# Antibody Fv variants against the YTH domain of Drosophila YTH domain-containing protein 1

The target is the YTH domain of YTH domain-containing protein 1 from Drosophila melanogaster.

Target sequence: TRFFLIKSNNSDNVQLSKNKSVWATLPQNDANLNQAFKEARNVLLIFSVNESGKFAGFARMAAPSRRDIPQVAWVLPPSISPKALGGVIELDWICRKELSFNATLHLHNTWNEGKPVKIGRDGQEIEPKIGGELCRLF

Starting Fv: VH: QVQLVQSGAEVKKPGASVKVSCKASGYTFTDDLINWMRQAPGQGLEWMGWINPEDLDTKYADKFQGRVTFTLDTSISTAYMELSRLRSDDTAVYYCAREDNQYDVDLYWGQGTLVTVSS VL: DVVMTQSPLSLPVTLGQPASISCRSSQSVLDSRGQNDFHWYLQKPGQSPQLLIYKNGLLASGVPDRFSGSGSGTDFTLKISRVEAEDVGVYYCMQDLNPPGTFGQGTKLEIK

Structure prediction before any mutation:
């Protein structure tokens, strides 16, 4: 199982994801997640909303991304066009509960210079032992 | 709407220090890197470094190591860049920018702060 | 540090004609997954820099499709299919794969 940190600028997009069981990211991250899906039994996406101080749940990647269905109307920053997004990533949401970063301060991601697991850019892979421990804390 | 508002222009003598502020409006500094750049008159952009609000980690370009310090005051959503032992070739417009951690690009820039170093 | 070298440094263009700007990095800016951490910024006269193209090919919102970015690894090109008066300014390439992030010297685009 492989684990990836997913950052969202707002809670609206995560709620849309929970409601519609999809996600979208830039093509670079999209391609990386598709490659991980080929290489691992499960790819888990662990969500965090910026400025929330918490994780917003986690979901399993259900299939490689696809471009034959329309994107959800995501709330995007003014500079980011919807045309810039990769494919639609179908998800199976496993846990919709939030988890405070304060409960995770003992977990450090060795694949991100040993920083606390809460820290990372969108798409940061989490070392599998640490990723598993994080998911069990929810 | 998100804005970064920087402190006003400054005139300094060689050997002094300058501290430029960058105040966020419409959000707080939590997750996105704050980058600092400068631009000497008639010259291109030069990256100085960043500070990470989540853990206060910093990176400084080698050219500025030992002379520049980035700090934050999260209670007033303000980042600071302090450059010491100023020289005449430090005359430049200094910019802060917010590097979005979802998209990994500087989406929001401050208006710039002119620092003039002269005898 | 990764050195970004732009060419040309000065680009006078007649309105309606195409323009092309090259940028070469001293190290590959292609990450291990085949993605380029490479961007173009435009600084119009008297303004802060603004994002034009990011991740080597994605147009920032509101940027017209007469702009395009291409290339990979160490060699990148910005093209404008038909130059308009509003395109005047200085174009900078930038990489942020390898700290420190670095910019090219700038290309000043002017109308003849």
């Amino acid at each position: 199982t492989r684990f990836f940190l997913i950052k969202s600028n707002n809670s609206d997009n995560v709620q849309l994801s929970k409601n519609k069981s999809v996600w979208a990211t830039l093509p670079q991250n999209d391609a990386n997640l598709n490659q991980a899906f080929k290489e691992a039994r499960n790819v888990l996406l662990i969500f965090s909303v910026n400025e929330s101080g918490k994780f917003a749940g986690f979901a399993r990647m259900a299939a490689p991304s696809r471009r034959d269905i329309p994107q959800v109307a995501w709330v995007l920053p003014p500079s980011i066009s919807p045309k810039a997004l990769g494919g639609v990533i179908e998800l199976d949401w496993i846990c919709r509960k939030e988890l405070s970063f304060n409960a995770t301060l003992h977990l450090h991601n060795t694949w991100n210079e040993g920083k606390p697991v809460k820290i990372g850019r969108d798409g940061q892979e989490i070392e599998p032992k640490i990723g598993g421990e994080l998911c069990r804390l929810f | 709407q998100v804005q970064l508002v920087q402190s006003g222009a400054e005139v300094k003598k060689p050997g002094a220090s300058v501290k430029v502020s960058c105040k966020a409006s419409g959000y707080t500094f939590t997750d996105d890197l704050i980058n600092w750049m400068r631009q000497a008159p008639g010259q291109g952009l030069e990256w100085m470094g960043w500070i990470n609000p989540e853990d206060l980690d910093t990176k400084y370009a080698d050219k500025f190591q030992g002379r520049v310090t980035f700090t934050l005051d999260t209670s007033i959503s303000t980042a600071y860049m302090e450059l010491s032992r100023l020289r005449s070739d430090d005359t430049a417009v200094y910019y802060c920018a917010r590097e979005d951690n979802q998209y990994d690009v500087d989406l929001y820039w401050g208006q710039g702060t002119l620092v003039t170093v002269s005898s | 540090d990764v050195v970004m070298t732009q060419s040309p440094l000065s680009l006078p263009v007649t309105l309606g004609q195409p323009a092309s700007i090259s940028c070469r990095s001293s190290q590959s800016v292609l990450d291990s997954r085949g993605q380029n951490d490479f961007h173009w910024y435009l600084q119009k006269p008297g303004q802060s820099p603004q994002l034009l193209i990011y991740k080597n090919g994605l147009l920032a919102s509101g940027v017209p499709d007469r702009f395009s970015g291409s290339g990979s690894g160490t060699d990148f090109t910005l093209k404008i299919s038909r130059v308009e008066a509003e395109d005047v300014g200085v174009y900078y390439c930038m990489q942020d794969l390898n700290p420190p992030g670095t910019f090219g010297q700038g290309t000043k685009l002017e109308i003849k």

Numbering is sequential along each chain. Binder residues carry the prefix VH or VL, and unprefixed residues belong to the target.

The site consists largely of loops. It includes a polar patch around Lys7, Asn9 and Asn50, a hydrophobic patch of Leu26, Pro77 and Ile80, a helical stretch bearing Gln28 and Asn29, and the basic residues Lys115, Lys118 and Arg121.

All structures and binding outcomes here come from computation, not measurement. Each mutant is built on and compared with the template, the best design up to that point.

## 1. VH T28Y and L33Q

With VH T28Y and L33Q, predicted binding remains about that of the starting template. VH Thr28 only grazes Glu51, whereas the tyrosine rests against Asn10, and VH Gln33 gives up the leucine's marginal contact with Arg121. VH Phe29 gains a backbone hydrogen bond to Glu51 while VH Asn101 loses its bond to Asn50, so gains and losses may cancel. The template is retained.

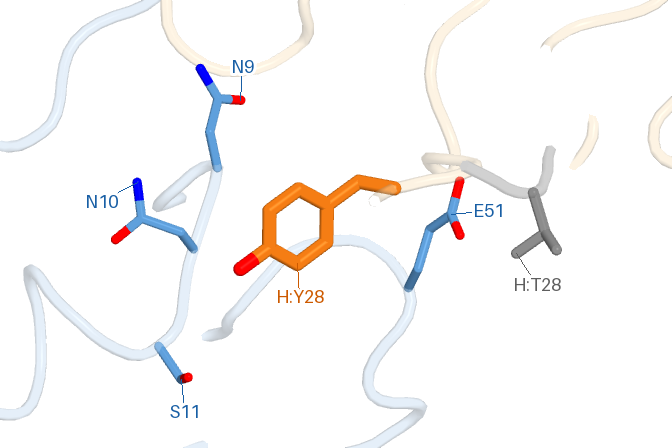
VH T28Y near Asn9, Asn10, Ser11 and Glu51, with the old binder overlaid on the new pose, the old side chain gray, the new one orange and target residues blue. The close-ups each come from a single predicted structure, whose polar contacts are dashed; only those that persist from model to model count as bonds in the text.

## 2. VL Q35I and G57N

Predicted affinity after VL Q35I and G57N is improved. VL Ile35 lies against Gln28, as the glutamine does, but offers a less flexible, nonpolar surface. VL position 57 makes no stable contact in either form. Elsewhere, VH Asn101 gains a hydrogen bond to Lys7, and VL Asp31 replaces VH Glu99 in a salt bridge with Arg121. Neither mutation can be credited alone, and both enter the template.

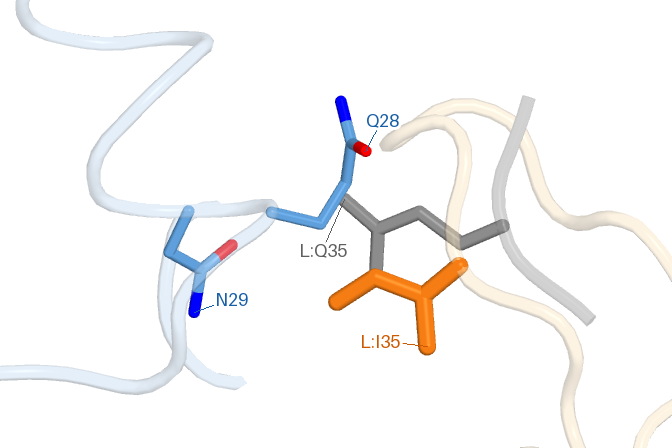
VL Q35I beside Gln28 and Asn29, with the old binder overlaid on the new pose.

## 3. VH D104N and D106L, VL L30V and D37V

Set against the template, the mutant carrying VH D104N and D106L with VL L30V and D37V is inferior in predicted binding. VH Asp104 and VL Asp37 each form a salt bridge with Arg121; the asparagine keeps only packing, and the valine loses contact. The other two positions have no stable target contact before or after. Reduced charge pairing with Arg121 is a possible cause, but it is not isolated. The template stands.

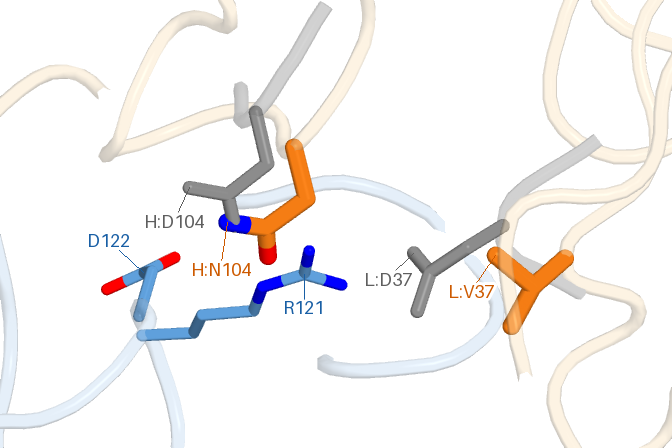
VH D104N and VL D37V with Arg121 and Asp122.

## 4. VH D104N

Swapping in VH D104N alone gives an Fv predicted to bind much like the template. The similarly sized amide still lies against Arg121, although the salt bridge is gone. That bridge appears dispensable here, so its loss alone seems insufficient to explain mutant 3. The template is unchanged.

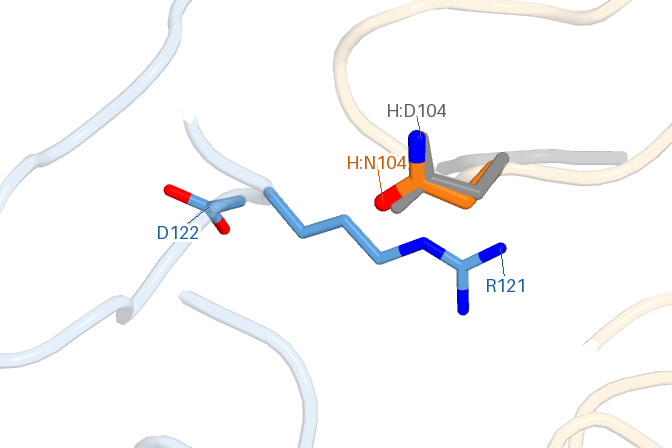
VH D104N beside Arg121 and Asp122.

## 5. VH D100N and Y108I, VL G34Y and S61I

Applied to the template, VH D100N and Y108I with VL G34Y and S61I strongly disfavor predicted binding. The mutant cannot be placed reliably on the target, so only the old contacts are informative. VH Asp100 hydrogen-bonds to Asn9, and VL Ser61 to the backbones of Pro78 and Ser79. VH Tyr108 and VL Gly34 only brush the target. A branched isoleucine could crowd the close approach made by the serine, or the aspartate's charge could matter. None of the mutations is kept.

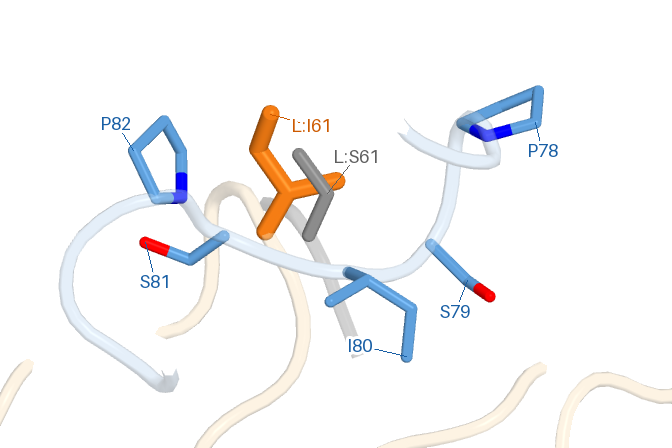
VL S61I with the target segment from Pro78 to Pro82.

## 6. VH D104N, VL N36I, D37V and P99D

With VH D104N and VL N36I, D37V and P99D, predicted binding improves relative to the template. Unlike the asparagine it replaces, VL Ile36 engages Gln28, through packing and a backbone hydrogen bond. VL position 99 has no stable contact either way. VH Asn104 and VL Val37 give up their salt bridges to Arg121, as in mutant 3, but here VH Glu99 forms one. This compensation and the added Gln28 contact may explain the different result. All four mutations are carried forward.

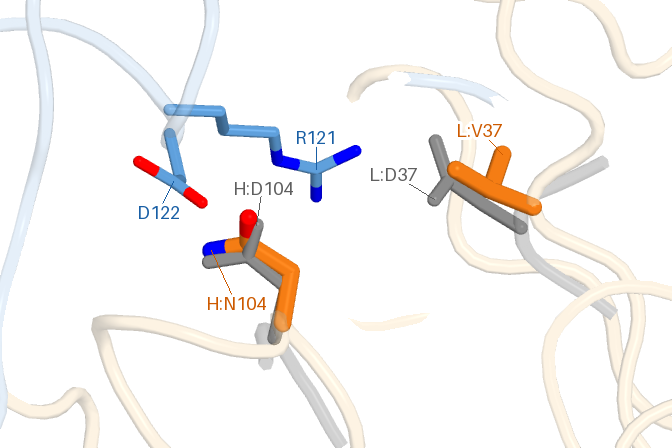
VH D104N and VL D37V near Arg121 and Asp122.

## 7. VH D100Q

Predicted affinity after VH D100Q is sharply reduced. VH Asp100 hydrogen-bonds to Asn9, and with the longer, neutral glutamine no dependable binding mode emerges. A short carboxylate may be needed to meet Asn9 or to shape CDR-H3. That inference also fits mutant 5, which has asparagine here. The template keeps its aspartate.

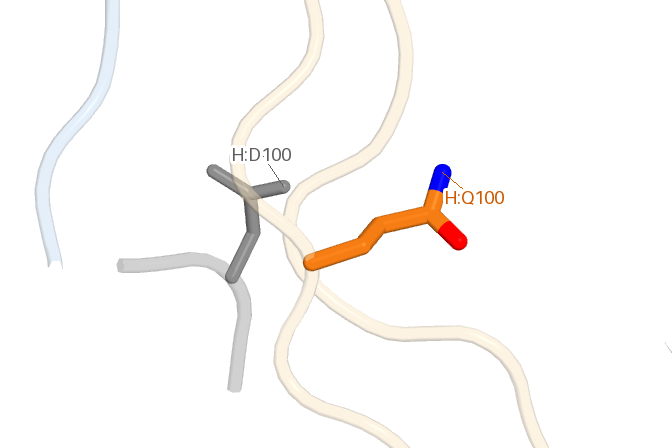
VH D100Q, with the old binder overlaid on the new pose and no target residue near enough to draw.

## 8. VH N104D, VL R33N and I35Q

Compared with the template, the mutant with VH N104D and VL R33N and I35Q shows inferior computed binding. VH Asp104 restores its salt bridge to Arg121, but those from VH Glu99 and VL Asp31 disappear. VL Arg33 stretches along Arg121, Gly123 and Gln124, whereas the shorter asparagine retains packing only with Gln124. VL Gln35 loses the isoleucine's contact with Gln28. Both new VL amides form hydrogen bonds, which apparently do not offset the losses. The template stands.

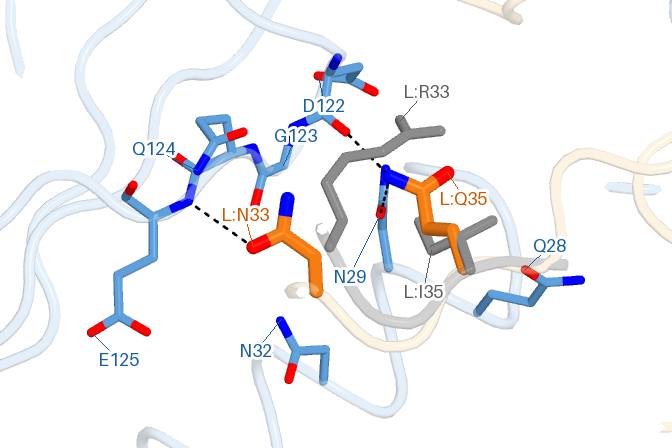
VL R33N and I35Q with Gln28, Asn29, Asn32 and the segment from Asp122 to Glu125.

## 9. VH Y103L, VL I35S, V37Y and L59A

Swapping in VH Y103L with VL I35S, V37Y and L59A yields a much weaker predicted binder. No trustworthy complex is obtained. In the template, VH Tyr103 covers Leu26, Pro77 and Ile80, and VL Ile35 meets Gln28 and Asn29; VL Val37 grazes Arg121, and VL Leu59 has no stable contact. Smaller residues may leave the first two surfaces underfilled, or VL Tyr37 may be too bulky. These effects cannot be separated, and the template is retained.

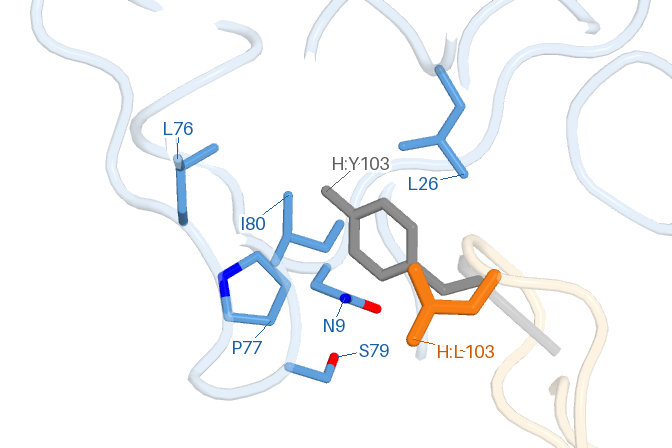
VH Y103L with Asn9, Leu26, Leu76, Pro77, Ser79 and Ile80.

## 10. VH E54M and N104D, VL R33N

Applied to the template, VH E54M and N104D with VL R33N are predicted to be roughly binding-neutral. VH Glu54 touches Ile119, while the flexible, nonpolar methionine also reaches Phe101 and Lys118. VH Asp104 regains its bridge to Arg121, and VL Asn33 keeps only the backbone hydrogen bond to Asn32. The methionine's packing may balance that lost with the arginine. None is adopted.

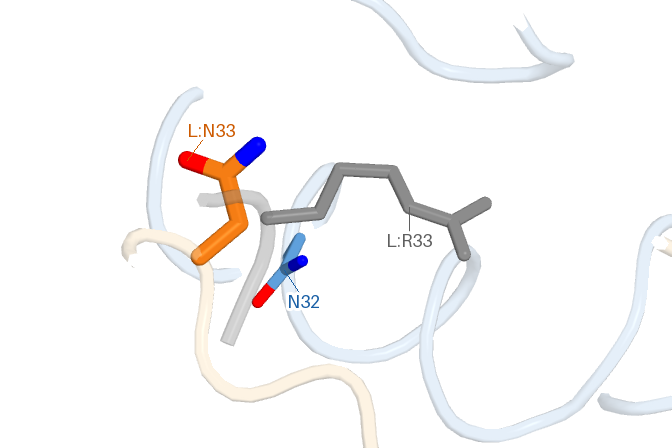
VL R33N beside Asn32, with the old binder overlaid on the new pose.

## 11. VH N101G, VL I35Q

With VH N101G and VL I35Q, modelled binding persists essentially unchanged. Glycine removes the hydrogen bond and packing between VH Asn101 and Asn50. VL Gln35 stays against Gln28 and exchanges packing with Asn29 for a hydrogen bond. A new salt bridge from VH Asp31 to Lys7 may help compensate. The template stays as it is.

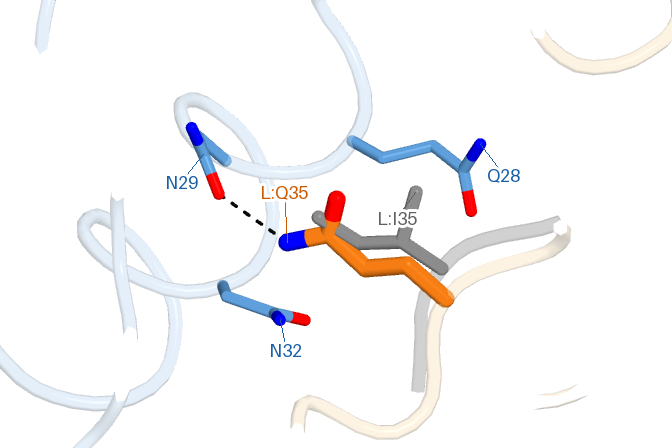
VL I35Q with Gln28, Asn29 and Asn32.

## 12. VH L33R and T58I, VL P100R

Predicted affinity after VH L33R and T58I with VL P100R is slightly improved. None of the original residues contacts the target steadily. Of the replacements, only VH Arg33 approaches it, close to the like charges of Lys115 and Arg121. VL Asp99 takes over a salt bridge to Arg121 from VL Asp31. The contacts do not clearly explain the small gain. All three mutations join the template.

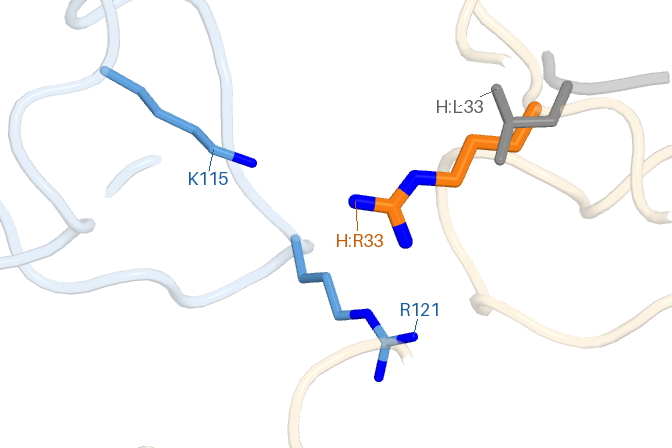
VH L33R with Lys115 and Arg121.

## 13. VH D106L

Set against the template, the VH D106L mutant is superior in predicted binding. Neither side chain makes a stable target contact, but in the same loop VH Asn101 gains a hydrogen bond to Lys7 and VH Gln102 settles against Asn9. The effect is probably indirect, perhaps through the conformation of CDR-H3. Mutant 3 also contains this leucine, so its benefit may depend on context or be outweighed there. The mutation is carried forward.

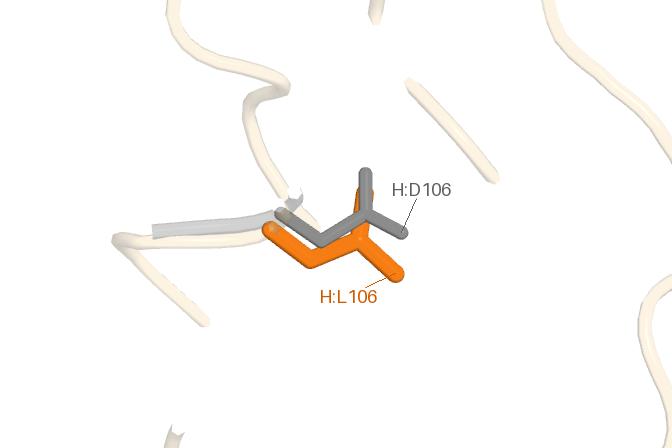
VH D106L, with no target residue near enough to draw.

## 14. VH D31Y

Swapping in VH D31Y leaves the Fv binding about like the template, as modelled. VH Asp31 contacts Asn50 and hydrogen-bonds to the Glu51 backbone. The tyrosine instead spreads over Glu51, Gly53 and Phe101 and bonds to the Gly53 backbone. Neighboring VH Thr30 and VH Asp32 lose contacts with Glu51 and Asn50, respectively, so the ring seems to trade one set of interactions for another. It is not kept.

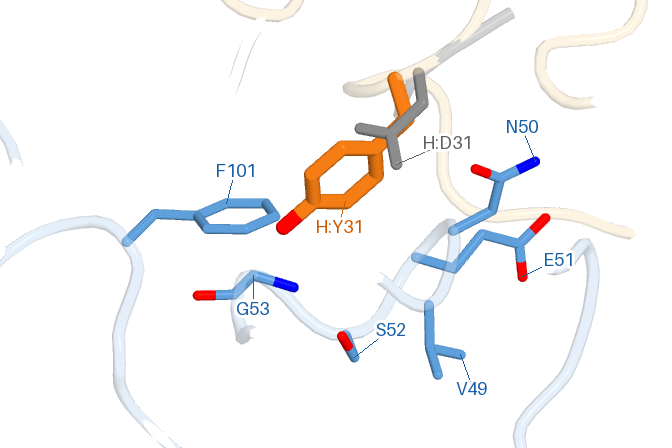
VH D31Y with Phe101 and the segment from Val49 to Gly53.

## 15. VH N101G and N104G, VL R33K and I35Q

Applied to the template, VH N101G and N104G with VL R33K and I35Q strongly disfavor predicted binding. VH Gly101 loses the hydrogen bond to Lys7 and the packing with Asn50, and VH Gly104 holds Arg121 only through a backbone hydrogen bond. VL Lys33 pairs with Glu125 but abandons the arginine's contacts with Asn32, Arg121, Asp122 and Gln124. VL Gln35 adds hydrogen bonds to Gln28 and Asn29. Since mutant 11 tolerates VH N101G and VL I35Q, suspicion falls on the other mutations, or on two glycines loosening CDR-H3 together. The template stands.

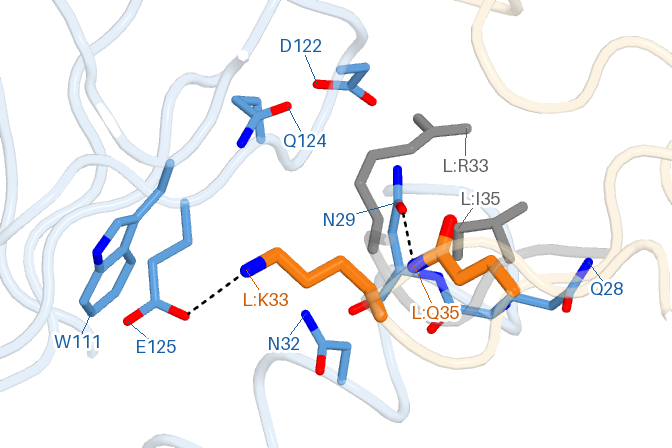
VL R33K and I35Q with Gln28, Asn29, Asn32, Trp111, Asp122, Gln124 and Glu125.

## 16. VH N104G

With VH N104G alone, predicted binding deteriorates relative to the template. VH Asn104 lies against Arg121, which glycine scarcely reaches, and the hydrogen bonds from VH Asn101 to Lys7 and VH Asp32 to Asn50 also lapse. As aspartate and asparagine perform alike in mutant 4, this position seems to need a side chain, for packing or loop stiffness, more than a charge. The loss is milder than in mutant 15 and may account for part of it. The template is retained.

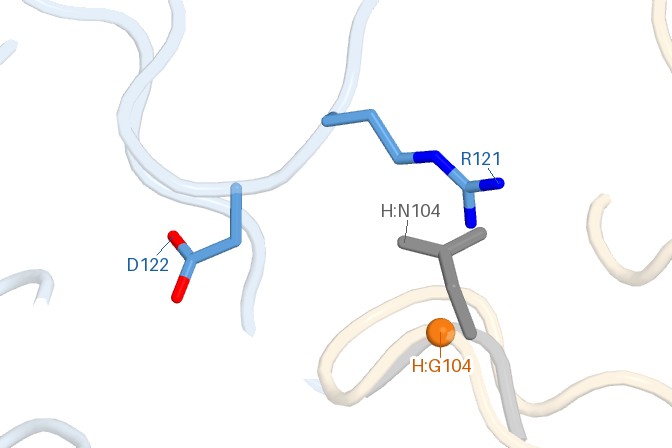
VH N104G beside Arg121 and Asp122.

## The best design and what the predictions favor

Mutant 13 is the best design overall, with a confidently modelled interface and far better predicted binding than the start. It carries VH L33R, T58I, D104N and D106L, and VL Q35I, N36I, D37V, G57N, P99D and P100R.

Final Fv: VH: QVQLVQSGAEVKKPGASVKVSCKASGYTFTDDRINWMRQAPGQGLEWMGWINPEDLDIKYADKFQGRVTFTLDTSISTAYMELSRLRSDDTAVYYCAREDNQYNVLLYWGQGTLVTVSS VL: DVVMTQSPLSLPVTLGQPASISCRSSQSVLDSRGIIVFHWYLQKPGQSPQLLIYKNNLLASGVPDRFSGSGSGTDFTLKISRVEAEDVGVYYCMQDLNDRGTFGQGTKLEIK

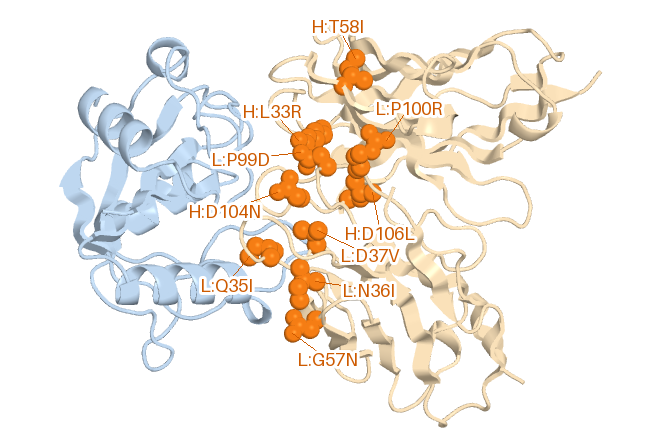
The whole final complex, with the target pale blue, the binder pale orange and side chains that differ from the start as orange spheres.

The predictions favor a CDR-H3 that serves both the polar and hydrophobic patches. VH Asp100, VH Asn101 and VH Gln102 supply hydrogen bonds around Lys7 and Asn9, with the strongest evidence for keeping the short, acidic VH Asp100. Aromatic and aliphatic side chains at VH Tyr103, VH Leu107, VL Tyr54 and VL Leu58 together cover Leu26, Pro77 and Ile80, while the small VL Ser61 meets the adjacent backbone, although none of these is tested alone. Leucine is preferred to aspartate at VH position 106 despite making no stable contact.

Around Arg121, the favored arrangement combines packing from VH Asn104 and the long VL Arg33 with acidic partners, here VL Asp96 and VL Asp99, whose positions vary between templates. Isoleucines at VL positions 35 and 36 accompany predicted gains and engage Gln28, though glutamine at VL position 35 can be tolerated.

The predictions argue against replacing VH Asp100 or placing glycine at VH position 104. Less directly, they caution against shrinking VH Tyr103, shortening VL Arg33 or enlarging VL Ser61. Extra aromatic bulk in CDR-H1 brings no predicted benefit at the positions tried.